Student: The target is catechol 2,3-dioxygenase from Hyphomicrobiales: MSAVRYFVRDVQEAIAFYTDVLEFELIAQYGPAMAIVRRGSLTLWLAGPRSSAAQPTAEGETPSAGGWNRIVLITDDLTSRQAGIEAAGCTIRVPLRTGPGGSQLVILDPSGNSIELFEEG

The starting antibody Fv, numbered sequentially along its heavy (HC) and light (LC) chains, is: VH: QVQLVQSGAEVKKPGSSVKVSCKASGYTSSDLTVSWVRQAPGQGLEYLGIIADIIGELNYNEKFKGRVTITADKSTSTAYMELSSLRSEDTAVYYCARQVIDRSKKNSIDYVWGQGTMVTVSS VL: DVVMTQSPLSLPVTLGQPASISCRSSQSLVTSSGVYFLYWFQQRPGQSPRRLIYEGFNRASGVPDRFSGSGSGTDFTLKISRVEAEDVGVYYCMQYFFLSLTFGQGTKLEIK

Predicted starting complex, target first:
């Protein structure tokens, strides 16, 4: 079993976003420190500021959201999905664009993590 | 419904070890997160530790660190707590407890308890 | 590190009268999203603990509506509007932050 870890500013806020907006299922929660959500075969670890993984390294670097590495969710009817995402108030990082393999939309979760929605061509 | 069934009562001599099992039924999630708590006669509830198996994390009450070992077996949905170097003060009922997600109340977290395992340490 | 303090530790109550149990934590138990990681359990004589209130305010399934939870970030109250004979037992508050659990000392409720 494999998982992706996303650092989030608030675990409860992140649970609501992933379960309500992106249709993940909550699998487990460890207080305010961490939660596990799943959609299909994709397992996501939502790591809050109190989690051990969010603590500074020995060199003083603090793990955080905001990078470009991202989960990719295969999505039907991306144009219709974008309208729902905008209605939910989500930030769009890369507007809808179409390339040789299909259409892409990159959004941010409330903590600034990137999520790609992809419709195959 | 999640139900937690623990192993039966044990009588042990000082200096030995005890291993209590806790088997979950009615829930097949890969998450096998189990807390262990004990209660000495006439006393309150005392936390021993927790295993969050899916993320590979363990947390022990500092009082018991070094004597308690908590493990889990996903294939049987069973968690174990082993307490070593037993003393008469370790005589207690040992409980496992597990979170339950209430999806009807916005995924709020509740807890269910096992029936308890009496461990008696006597010479 | 979180210390949970209950009061009173002994609570004799006349049948049919209200009861109130306080629990105070040494640290705030509420997130910025307004979720409380505080729990109440009831332990009847000779039984394992039974869930009553989860996440500060939510009654567990099968818990009568005479039980309610209230509070703020560090101060919490369990109320029983009218005590019945079956309510005899010990009541515990518990906090759950991260993977660490801490219990209050317990409040023994008795019918006088």
């Amino acid at each position: 079993m494999s998982a992706v870890r996303y650092f989030v500013r608030d675990v409860q806020e992140a649970i609501a976003f992933y379960t309500d907006v992106l249709e993940f299922e909550l699998i487990a929660q460890y207080g305010p420190a961490m939660a596990i959500v799943r959609r299909g075969s994709l397992t996501l670890w939502l790591a809050g500021p109190r989690s051990s993984a969010a603590q500074p390294t020995a060199e003083g670097e603090t793990p955080s959201a905001g990078g470009w590495n991202r989960i990719v969710l295969i999505t039907d009817d991306l144009t219709s999905r974008q309208a729902g995402i905008e209605a939910a108030g989500c930030t769009i990082r890369v507007p809808l664009r179409t390339g040789p393999g299909g259409s892409q939309l990159v959004i941010l979760d409330p903590s600034g993590n990137s999520i790609e929605l992809f419709e195959e061509g | 419904q999640v139900q937690l069934v623990q192993s039966g009562a044990e009588v042990k001599k000082p200096g030995s070890s005890v291993k209590v099992s806790c088997k979950a039924s009615g829930y097949t999630s890969s998450d096998l997160t189990v807390s262990w708590v004990r209660q000495a006669p006439g006393q309150g509830l005392e936390y021993l530790g927790i295993i969050a198996d899916i993320i590979g994390e363990l947390n022990y009450n500092e009082k018991f660190k070094g004597r308690v070992t908590i493990t889990a077996d996903k294939s049987t949905s069973t968690a174990y707590m082993e307490l070593s170097s037993l003393r008469s003060e370790d005589t207690a009922v040992y409980y496992c407890a597990r979170q339950v997600i209430d999806r009807s109340k916005k995924n709020s977290i509740d807890y269910v308890w096992g029936q308890g395992t009496m461990v008696t340490v006597s010479s | 590190d979180v210390v949970m303090t209950q009061s009173p530790l002994s609570l004799p109550v006349t049948l049919g009268q209200p009861a109130s149990i306080s629990c105070r934590s040494s640290q705030s138990l509420v997130t910025s999203s307004g979720v409380y990681f505080l729990y109440w359990f009831q332990q009847r004589p000779g039984q394992s603990p039974r869930r009553l209130i989860y996440e500060g305010f939510n009654r567990a399934s099968g818990v009568p509506d005479r039980f309610s939870g209230s509070g703020s970030g560090t101060d919490f109250t369990l109320k029983i509007s009218r005590v019945e004979a079956e309510d005899v037992g010990v009541y515990y508050c518990m906090q759950y932050f991260f993977l660490s659990l801490t219990f209050g000392q317990g409040t023994k409720l008795e019918i006088k």

Tutor: All structures and binding effects here come from computation, not measurement.

Student: Is HC A52->M with HC I54->L a neutral change for binding?

Tutor: No, it's predicted to be beneficial, and this design becomes the parent. HC 52 still packs against target Y30, and HC 54 against target I36. The new side chains may fit these hydrophobic surfaces better, though neither can be credited alone. Elsewhere, HC T33 loses its hydrogen bond to target Y30, and LC F98 leaves target A33.

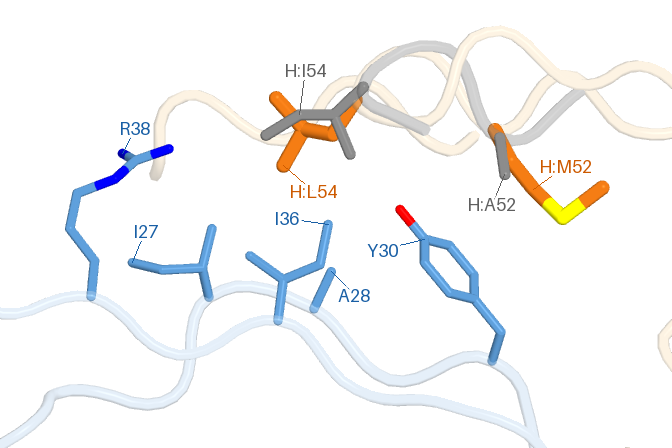
HC A52->M and I54->L near target Y30 and I36, with old side chains gray, new ones orange and target residues blue. Only one of the repeated predictions is pictured each time, with dashes for its possible hydrogen bonds; the text follows the consensus of the predictions, so the two can differ.

Student: What happens to binding with HC S30->N and HC I109->L?

Tutor: Predicted binding is roughly unchanged, so the parent stays. HC S30 hydrogen-bonds to target R38, whereas asparagine finds no lasting partner. At HC 109, leucine rests against target Q29 as the similarly sized isoleucine does.

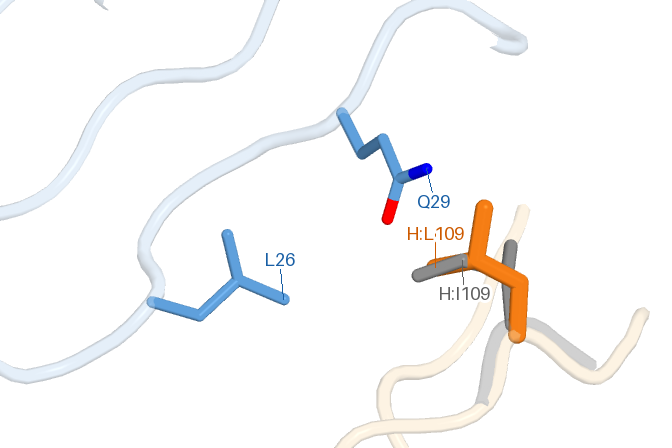
HC I109->L beside target L26 and Q29.

Student: How would binding shift with HC D31->N and HC R103->Y?

Tutor: It isn't expected to shift, and neither is kept. HC N31 retains the contact with target A28 and adds a hydrogen bond to the target's I27 backbone. HC Y103 trades a salt bridge to target E25 for a hydrogen bond, while still bonding to the target's L26 backbone. A gain and a loss may cancel.

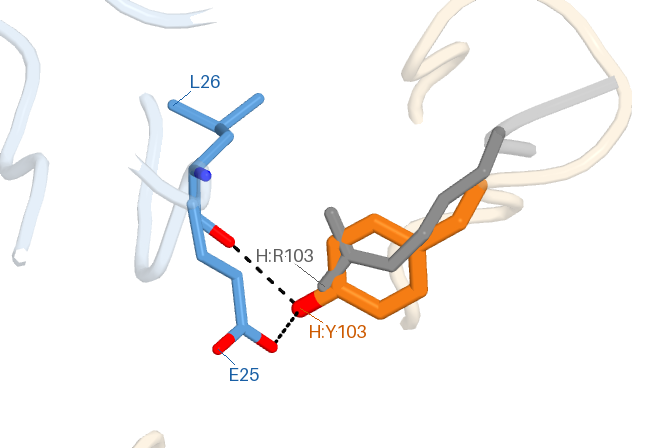
HC R103->Y beside target E25 and L26.

Student: Is HC Y27->V with LC F97->R neutral?

Tutor: No, it's predicted to be strongly detrimental, so the parent stands. LC F97 lies against target P32 and R50, while arginine only grazes target G31 and P32, perhaps repelled by R50's positive charge. HC 27 also loses a faint contact with target E25, and other contacts rearrange, so the blame may be shared.

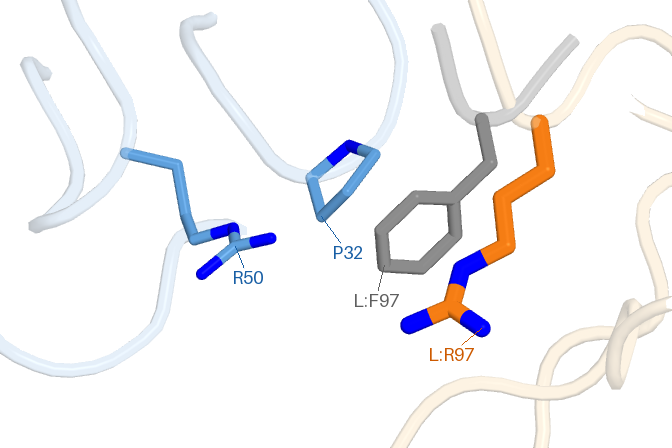
LC F97->R beside target P32 and R50.

Student: What happens if we go with HC M52->I and HC L54->P?

Tutor: Modelled binding gets much weaker, and both are dropped. The positions still meet target Y30 and I36, but HC D31, I55 and I101 lose their packing against target A28, Y30 and I27, respectively. Proline's restricted backbone or isoleucine's early branching may reshape this loop, CDR-H2.

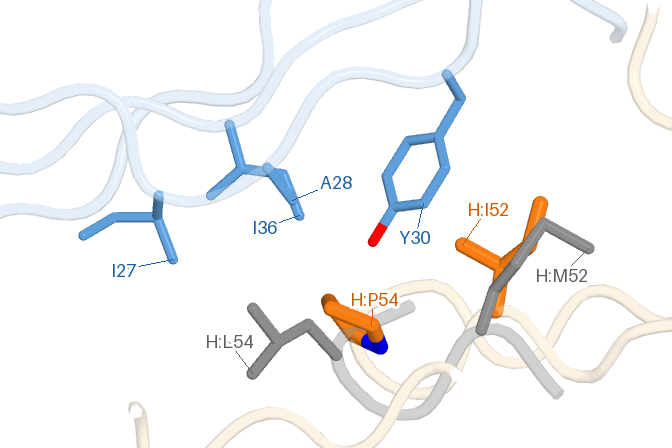
HC M52->I and L54->P near target Y30 and I36.

Student: How would binding respond to HC D31->N and LC E55->Y?

Tutor: It's expected to strengthen, making this the new parent. Beyond touching target A28, HC N31 now packs against target I27 and hydrogen-bonds to its backbone, plausibly because an amide can donate a bond that aspartate cannot. LC 55 goes from no stable contact to brushing target Q12 and Q29. Since HC D31->N gives no net gain alongside HC R103->Y, its companion seems to matter.

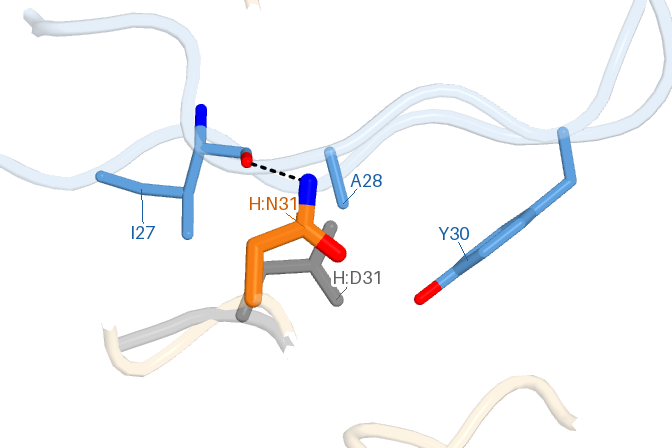
HC D31->N near target I27, A28 and Y30.

Student: Is HC Q99->Y with HC R103->K a neutral change?

Tutor: No, it's computed to be detrimental, and we keep the parent. HC 99 still hydrogen-bonds to the target's Q29 backbone. HC K103 preserves the salt bridge to target E25 but loses the bond to the target's L26 backbone, and HC N31 stops packing against target I27. Charge alone may be insufficient at HC 103, or tyrosine may crowd HC 99's surroundings.

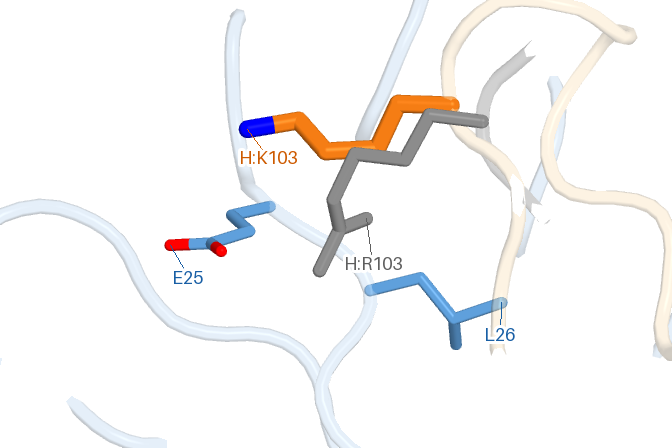
HC R103->K beside target E25 and L26.

Student: What happens with HC M52->I and HC E57->F?

Tutor: Predicted binding gets weaker, so neither carries forward. HC 57 loses its slight touch on target S52. HC I52 still meets target Y30, but HC I55 no longer does. That loss appears in both designs containing HC I52, hinting that branching there disturbs the loop's packing.

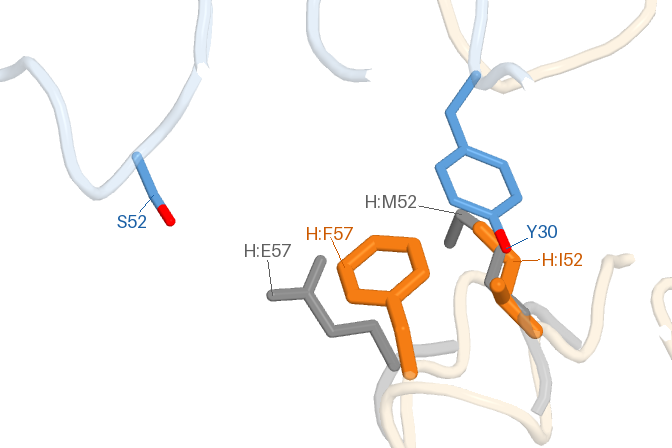
HC M52->I and E57->F near target Y30 and S52.

Student: How would binding shift if the binder took on HC L58->T and HC Y111->W?

Tutor: It would probably strengthen, according to the prediction, and this becomes the parent. Neither position holds a steady contact with the target before or after, so the contacts don't explain the gain.

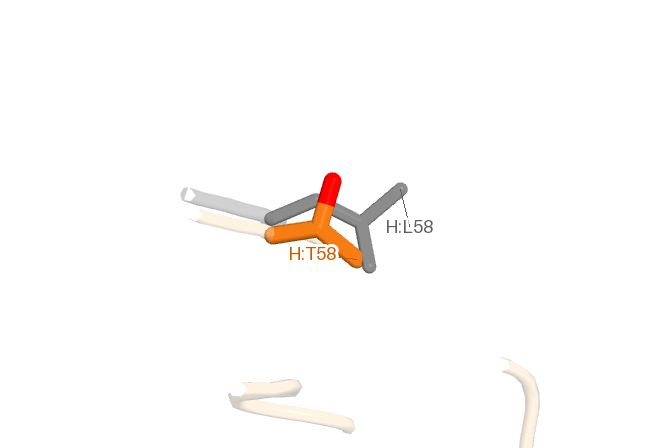
HC L58->T, with no target residue close enough to draw.

Student: Is HC I101->V with LC Y55->G neutral for binding?

Tutor: Yes, about neutral in the model, and the parent remains. The shorter HC V101 keeps target L26 but no longer reaches I27. LC G55 gives up glancing contacts with target Q12 and Q29, and LC S33's backbone loses a hydrogen bond to target D10. These contacts appear dispensable here.

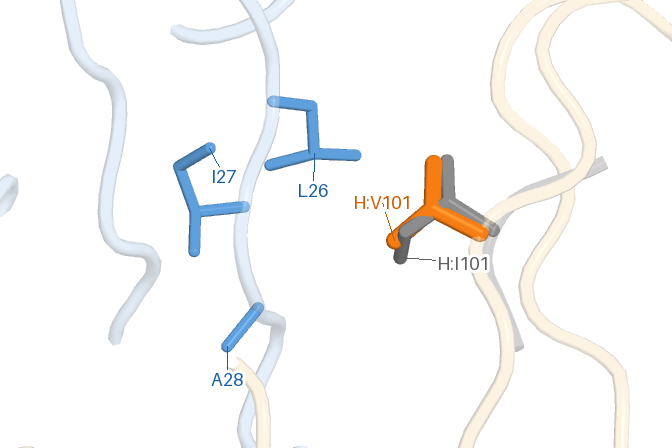
HC I101->V near target L26, I27 and A28.

Student: What happens to binding with HC M52->F and LC F97->L?

Tutor: It's predicted to weaken, so both are set aside. HC 52 still touches target Y30, and LC 97 still touches target P32 and R50, though LC F37 loses target Q29. Shape may matter beyond hydrophobicity, since one substitution replaces a flexible chain with a rigid ring and the other removes a flat aromatic face.

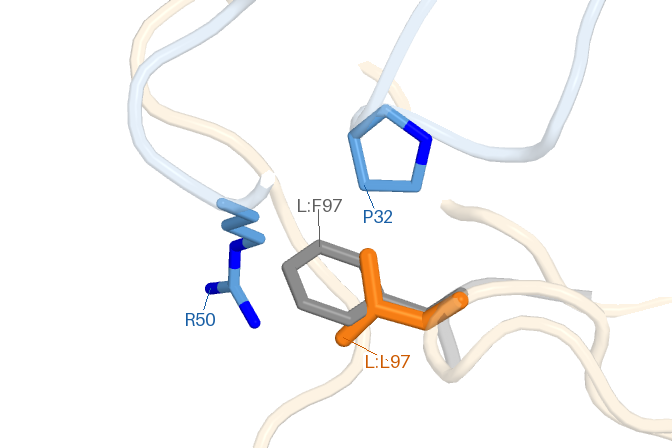
LC F97->L beside target P32 and R50.

Student: How would LC Y96->F and LC F98->W shift binding?

Tutor: Computed binding weakens, leaving the parent in place. LC F96 still sits against target Y30 and G31 but, lacking the hydroxyl, loses a hydrogen bond to the target's Q29 backbone. That is a plausible cause, although the bulkier LC W98, which keeps the contact with target R50, could contribute.

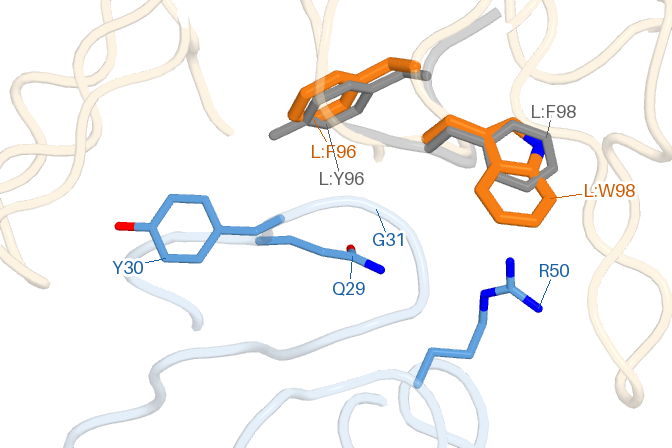
LC Y96->F and F98->W near target Q29, Y30, G31 and R50.

Student: Is HC T33->W with LC F98->D neutral?

Tutor: No, it's predicted to be very detrimental, and both are discarded. HC 33 extends its reach from target Y30 to A28 and Q29, but HC N31 stops packing against target I27 and A28, and HC I55 leaves target Y30. Tryptophan may be displacing its neighbours. Meanwhile, LC D98 loses phenylalanine's contact with target R50 and forms no salt bridge despite its complementary charge.

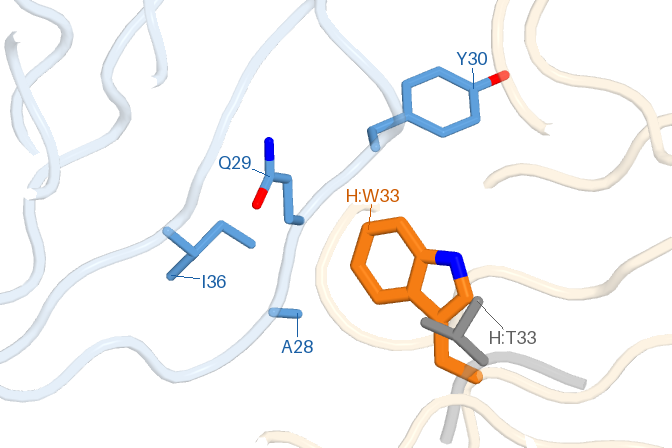
HC T33->W near target A28, Q29 and Y30.

Student: What happens if we choose HC I55->F and LC L99->K?

Tutor: Modelled binding falls sharply, so the parent is retained. HC F55 adds target I36 to its contacts with Y30, M34 and W45. LC 99, however, leaves target Y30 and only skims S52, while HC N31 and LC F37 lose some packing. Lysine's charge may suit that aromatic surface poorly, or the added ring may push neighbouring loops away.

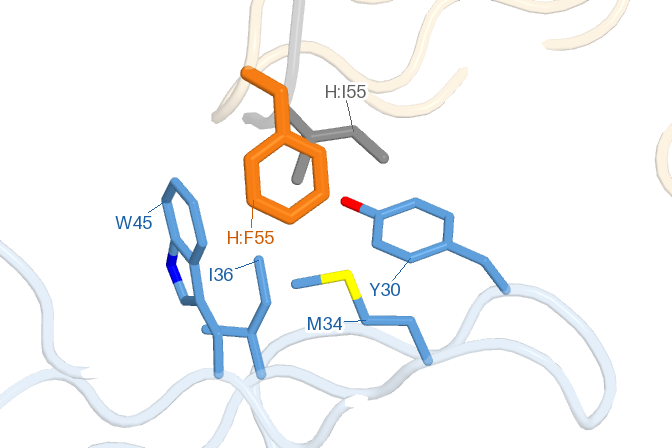
HC I55->F among target Y30, M34, I36 and W45.

Student: How would binding shift with HC S30->D and LC L99->I?

Tutor: The prediction shows no real shift, and the parent stays. HC D30 turns a marginal contact with target R38 into a salt bridge, and LC I99 keeps leucine's contact with target Y30. The cost of stripping water from the charges may offset the new bridge.

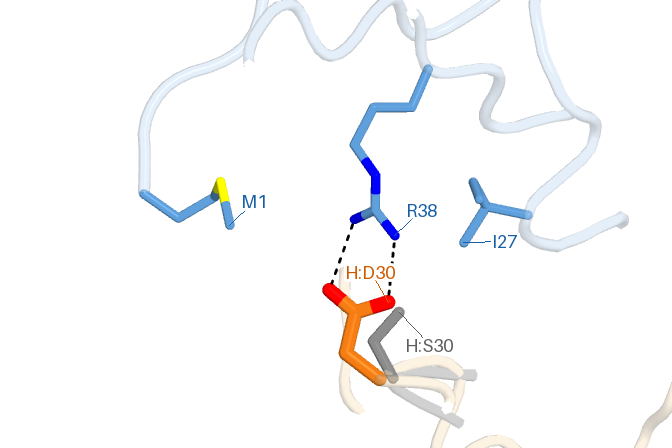
HC S30->D near target M1, I27 and R38.

Student: Which design is best overall?

Tutor: The current parent, carrying HC D31->N, A52->M, I54->L, L58->T and Y111->W, plus LC E55->Y. It is predicted to bind far better than the start, with a confidently modelled interface. Its sequence is: VH: QVQLVQSGAEVKKPGSSVKVSCKASGYTSSNLTVSWVRQAPGQGLEYLGIIMDLIGETNYNEKFKGRVTITADKSTSTAYMELSSLRSEDTAVYYCARQVIDRSKKNSIDWVWGQGTMVTVSS VL: DVVMTQSPLSLPVTLGQPASISCRSSQSLVTSSGVYFLYWFQQRPGQSPRRLIYYGFNRASGVPDRFSGSGSGTDFTLKISRVEAEDVGVYYCMQYFFLSLTFGQGTKLEIK

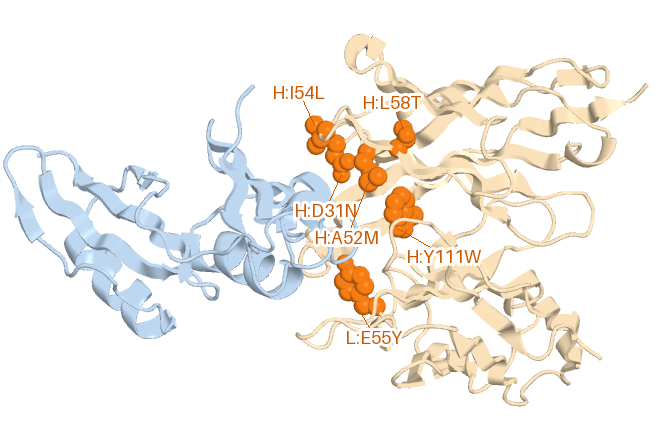
The final complex, with the target pale blue, the binder pale orange and side chains that differ from the start as orange spheres.

Student: What does this target want from a binder?

Tutor: The predictions favor uncharged, well-fitted packing around target Y30, supplied by HC T33, M52 and I55 with LC Y96 and L99. Nearby, they favor leucine at HC 54 against target I36, and phenylalanines at LC 97 and 98 over the target's P32 and R50 patch.

They also favor hydrogen bonds to the backbone of the target's strand: HC R103 to L26, HC N31 to I27, and HC Q99 and LC Y96 to Q29. The target's acidic residues have partners too, with E25 meeting HC R103 and D10 meeting LC S32 and S33. HC 30, 101 and 109 seem to tolerate modest changes.

Because the substitutions come in pairs, individual warnings are tentative. The predictions disfavor designs with isoleucine or phenylalanine at HC 52, proline at HC 54, large rings at HC 33 or 55, charges at LC 97 to 99, or side chains that give up bonds to the target's backbone. An extra contact seems worth little when it costs the neighbours theirs.